Student: How does an antibody grip a patch of an ArsR family transcriptional regulator where positive, negative and greasy side chains lie close together? The target sequence is MNKGELRLVTFFKLLGDESKFKIVSALKNGEKCVCVIYKELGLDQTLVSHHLSALKKIGLINGRKTGRWVYYSLNKGAFKEIEDIYGDILGVKSMKEVQSINCADKD

The starting Fv, with heavy chain (HC) and light chain (LC) each numbered sequentially, is VH: EVQLVESGGGLVQPGGSLRLSCAASGFTLSDYDMHWVRQATGKGLEWVSGIDDGDKPSYPDSVKGRFTISRENAKNSLYLQMNSLRAGDTAVYYCAREDFDPGPPDQGKEVWGQGTTVTVSS VL: DIQMTQSPSTLSASVGDRVTITCRASQSVYSFLAWYQQKPGKAPKLLIYKASNLESGVPSRFSGSGSGTEFTLTISSLQPDDFATYYCKQDLDPWTFGQGTKVEIK

Tutor: It has to accommodate both charges while covering the nonpolar surface. Every structure and outcome here is a computed prediction, with no laboratory measurement behind it. Each variant is built on the best design so far, the incumbent, and judged against it.

Student: HC Asp101 forms a salt bridge with target Arg7, and HC Pro102 touches target Thr10 and Ile58. LC Tyr30 lies against target Glu81, Asp84, Ile85 and Asp88, hydrogen-bonding to the last. Is the binder weaker or stronger with HC D101T, HC P102D and LC Y30F?

Tutor: Far weaker, by prediction, with no reliable pose. Removing a charge partner, a nonpolar contact and a hydroxyl could each contribute.

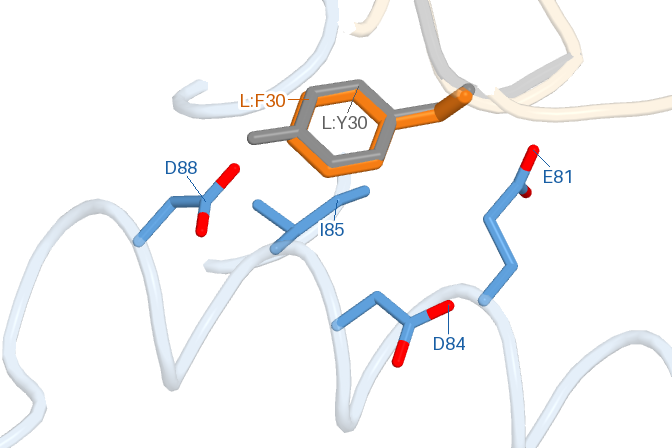
LC Y30F beside target Glu81, Asp84, Ile85 and Asp88, with the old side chain gray, the new one orange and target residues blue. The close-ups each come from a single predicted structure, whose polar contacts are dashed; the text counts only contacts that most of the models share.

Student: HC Glu98 forms a salt bridge with target Lys3. Is binding lost with HC E98A, HC D101N and LC Y30T?

Tutor: Yes, predicted binding declines sharply, and the placement is uncertain. Two salt-bridging acids and an aromatic ring go together, so the blame cannot be divided.

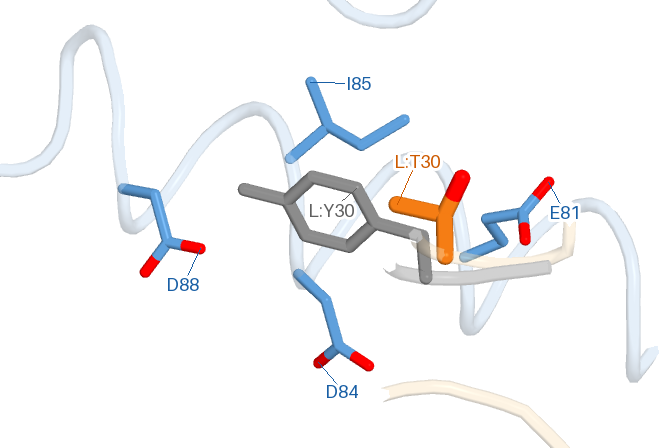
LC Y30T, overlaid on the earlier pose, near target Glu81, Asp84, Ile85 and Asp88.

Student: HC Pro104 rests against target Lys57. Does HC P104Q hurt binding?

Tutor: No, it is predicted to help, and this becomes the incumbent. Gln104 still touches Lys57, while HC Phe100 now meets target Lys3, Leu6 and Arg7. The salt bridges from HC Asp99 to Lys3 and HC Asp101 to Arg7 disappear, as does Pro102's contact with Thr10. Removing proline's rigid ring probably lets the loop resettle, trading charge pairs for packing.

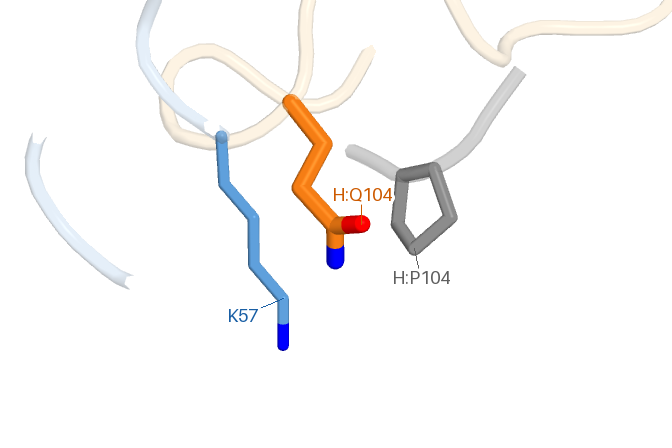
HC P104Q beside target Lys57.

Student: LC Leu92 touches target Asn2 and Lys3, with a backbone hydrogen bond to Lys3. Weaker or stronger with HC E98K, LC Y30R and LC L92W?

Tutor: Much weaker in the model, which finds no convincing complex. Lysine at 98 may repel target Lys3, and tryptophan may crowd its neighbours.

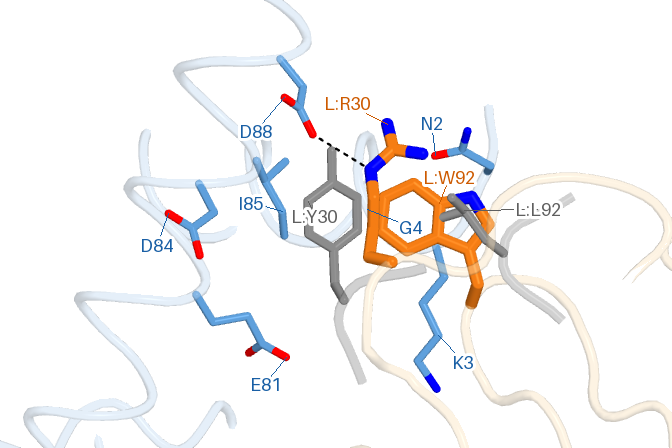
LC Y30R and L92W with target Asn2, Lys3, Gly4, Glu81, Asp84, Ile85 and Asp88.

Student: LC Ser31 hydrogen-bonds to target Glu81, and LC Phe32 covers target Lys3 and Gly4. Is binding lost with HC E98G, LC S31A and LC F32M?

Tutor: Yes, expected binding falls steeply, leaving no dependable pose. An acid, a hydroxyl and a flat ring all vanish, and any might matter.

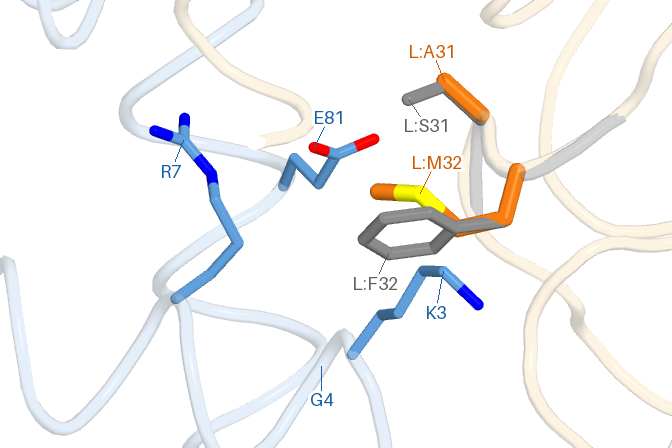
LC F32M and S31A, overlaid on the earlier pose, near target Lys3, Gly4, Arg7 and Glu81.

Student: Do LC S31P, F32L and L92I, at those same contacts, hurt binding?

Tutor: Yes, the prediction is far worse, with no trustworthy arrangement. Proline lacks both a hydroxyl and a backbone NH to offer Glu81, though the other edits may also cost.

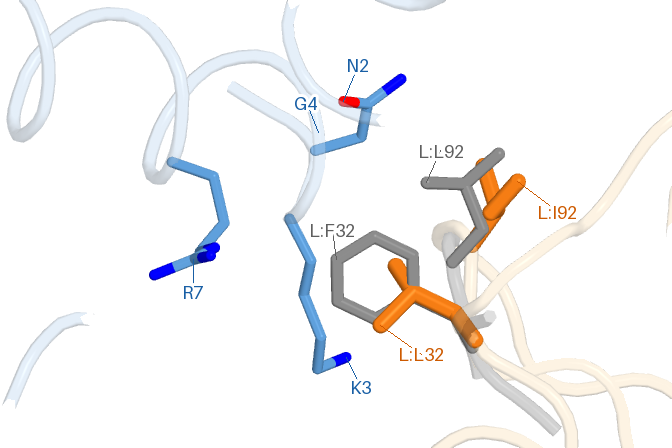
LC F32L and L92I, overlaid on the earlier pose, near target Asn2, Lys3, Gly4 and Arg7.

Student: HC Pro102 now touches target Leu6 and Arg7, its backbone hydrogen-bonding to Arg7. Weaker or stronger with HC E98Y, HC P102L and LC S31K?

Tutor: Predicted far weaker, and the pose is unresolved. Losing the acid facing Lys3 is one plausible cause, and an altered loop shape another.

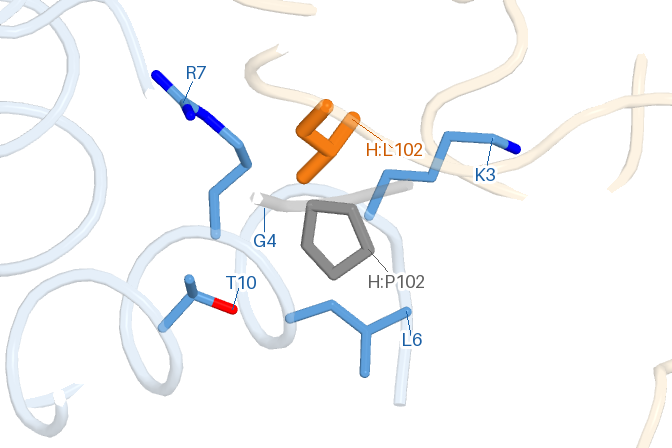
HC P102L, overlaid on the earlier pose, near target Lys3, Gly4, Leu6, Arg7 and Thr10.

Student: HC Gly103 makes a backbone hydrogen bond with target Ile58, while Glu98 and Phe100 both meet Lys3. Is binding lost with HC E98D, F100W and G103W?

Tutor: No, the model shows a gain, and all three carry forward. Asp98 keeps the salt bridge, Trp100 covers Lys3 and Leu6, and Trp103 spreads over target Thr10, Lys13 and Leu14. Gln104 leaves Lys57, and some backbone hydrogen bonds go. Broad rings suit leucine and lysine's hydrocarbon stem, so added packing likely helps, though no edit is isolated.

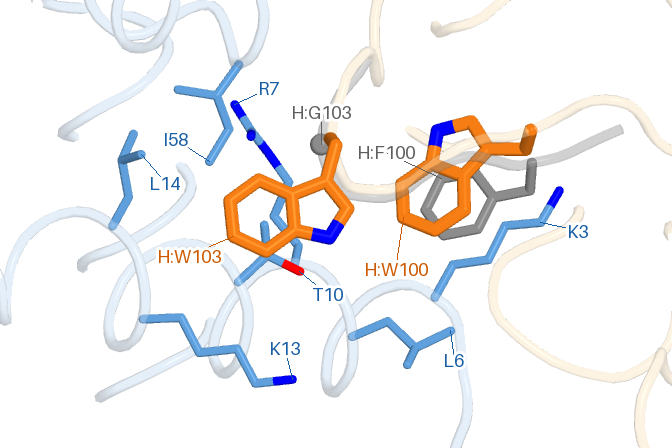
HC G103W and F100W with target Lys3, Leu6, Arg7, Thr10, Lys13, Leu14 and Ile58.

Student: With HC Trp103 on that patch, and LC Tyr30 and Phe32 holding their earlier contacts, do HC W103N, LC Y30R and LC F32W hurt binding?

Tutor: Yes, computed binding suffers badly, and no credible pose emerges. Arginine might seem suited to the acids around Tyr30, but any benefit fails to offset changing three aromatic contacts.

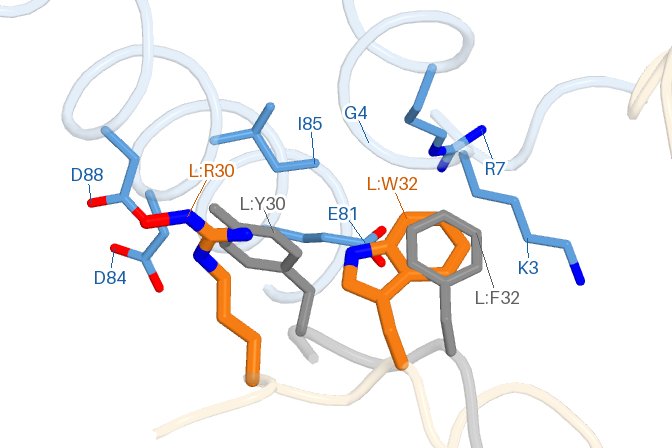
LC Y30R and F32W with target Lys3, Gly4, Arg7, Glu81, Asp84, Ile85 and Asp88.

Student: LC Lys50 pairs with target Glu81 but sits near the like-charged Arg7. LC Asp91 forms a salt bridge with Lys3. Weaker or stronger with HC W103L, LC K50Y and LC D91W?

Tutor: Weaker, as modelled. Tyr50 hydrogen-bonds to Arg7 and Glu81, Trp91 touches Lys3 without a salt bridge, and HC Trp100 reaches Arg7. Leu103 keeps only Thr10, and that shrunken coverage may outweigh the gains.

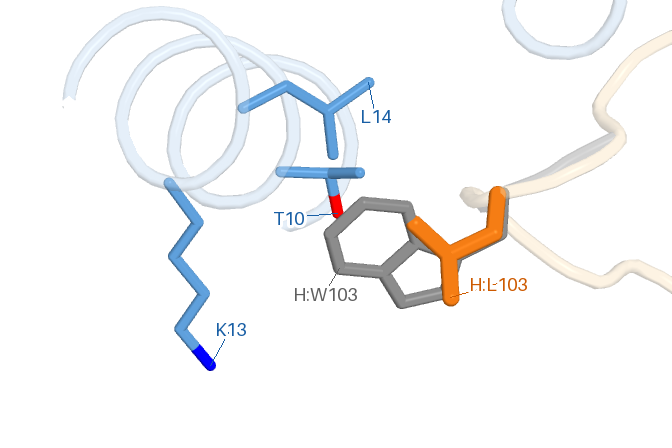
HC W103L with target Thr10, Lys13 and Leu14.

Student: HC Trp100 still covers Lys3 and Leu6. Is binding lost with HC W100F, HC W103P and LC Y30F?

Tutor: Yes, predicted binding drops heavily, without a settled pose. Phenylalanine served at 100 earlier, so I suspect proline at 103 or the missing Tyr30 hydroxyl more.

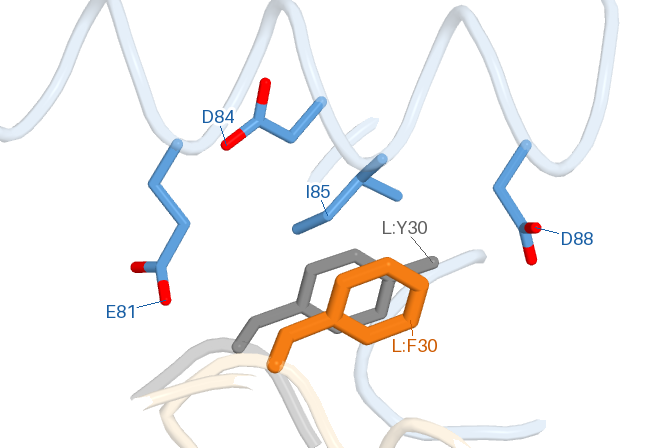
LC Y30F with target Glu81, Asp84, Ile85 and Asp88.

Student: HC Asp98 pairs with Lys3, beside LC Phe32. Do HC D98N, HC W103Y and LC F32Y hurt binding?

Tutor: Yes, they are predicted to hurt. Asn98 only grazes Lys3, Tyr103 keeps Thr10 and Leu14 but misses Lys13, and Tyr32 loses Gly4. HC Pro102 and Pro105 also lose contacts with Leu6 and Arg7, respectively. Even similar side chains apparently loosen the fit.

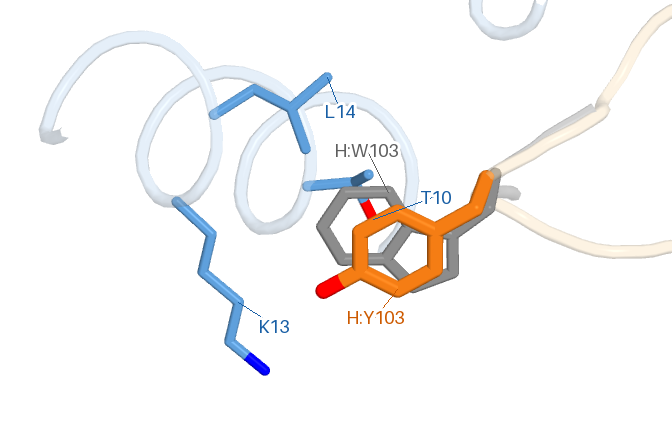
HC W103Y with target Thr10, Lys13 and Leu14.

Student: HC Asp53 and LC Pro94 have no lasting target contact, while LC Asp91 pairs with Lys3. Weaker or stronger with HC D53T, LC D91S and LC P94G?

Tutor: Stronger, by prediction, making this the incumbent. Ser91 hardly reaches Lys3, and the other two remain out of contact. HC Trp103 loses Leu14, and LC Lys50 loses its salt bridge to Glu81. The contacts do not explain the improvement.

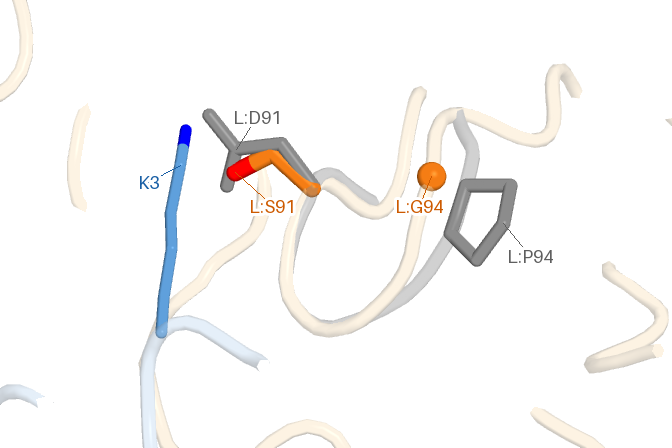
LC D91S and P94G with target Lys3.

Student: HC Asp55 makes no consistent target contact. Is binding lost with HC D55G?

Tutor: No, predicted binding is preserved. Glycine makes no contact either, and the incumbent stays.

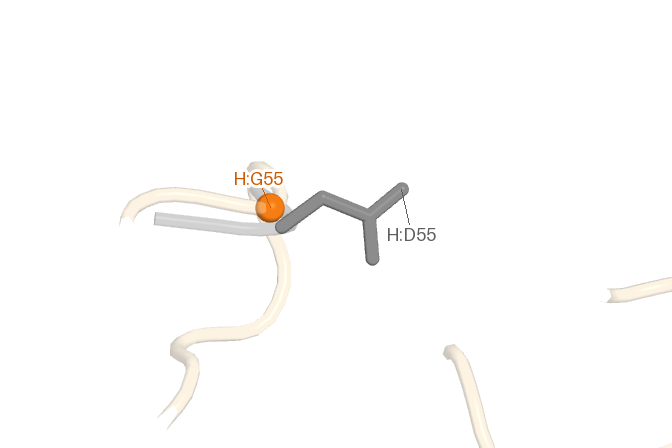
HC D55G, with no target residue close enough to draw.

Student: LC Asn53 also lacks a stable contact. Does LC N53S hurt binding?

Tutor: No, modelled binding is essentially unchanged, probably because serine is equally uninvolved. The edit is not kept.

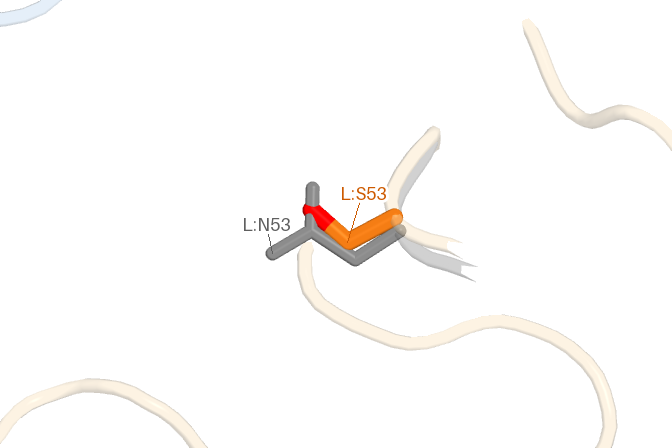
LC N53S, with no target residue near enough to show.

Student: Which design comes out best?

Tutor: The one carrying HC D53T, E98D, F100W, G103W and P104Q, with LC D91S and P94G. It is predicted to bind far better than the start, with a confidently modelled interface. Its sequence is VH: EVQLVESGGGLVQPGGSLRLSCAASGFTLSDYDMHWVRQATGKGLEWVSGIDTGDKPSYPDSVKGRFTISRENAKNSLYLQMNSLRAGDTAVYYCARDDWDPWQPDQGKEVWGQGTTVTVSS VL: DIQMTQSPSTLSASVGDRVTITCRASQSVYSFLAWYQQKPGKAPKLLIYKASNLESGVPSRFSGSGSGTEFTLTISSLQPDDFATYYCKQSLDGWTFGQGTKVEIK

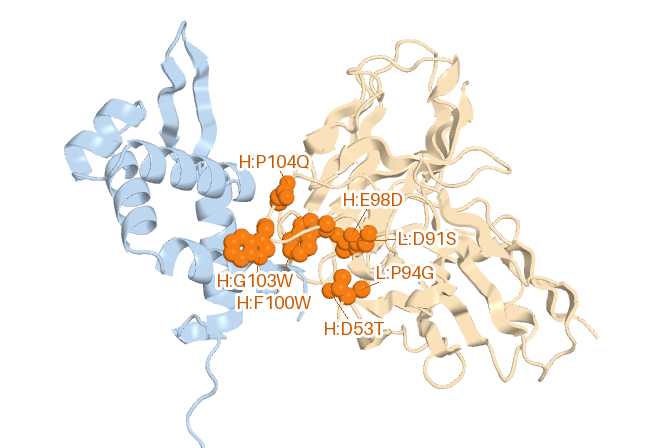
The whole final complex, with the target pale blue, the binder pale orange and side chains that differ from the start as orange spheres.

Student: What does this target want from a binder?

Tutor: The predictions favor surrounding target Lys3 with an acid at HC 98, aromatic rings at HC 100 and LC 32, and a backbone hydrogen bond from LC Leu92. They favor tryptophan at HC 103 over Thr10 and Lys13, with HC Pro102 on Leu6 and Pro105 on Arg7 and Ile58. At the acidic patch, they favor neutral hydrogen-bond donors: LC Tyr30 for Asp88 and Ser31 for Glu81.

They argue against removing the charge at HC 98, shrinking HC Trp103, or replacing LC Tyr30, Ser31 or Phe32, although each warning rests on combined edits. Not every salt bridge needs keeping, since predicted binding improves while those from HC 99, HC 101 and LC 91 disappear.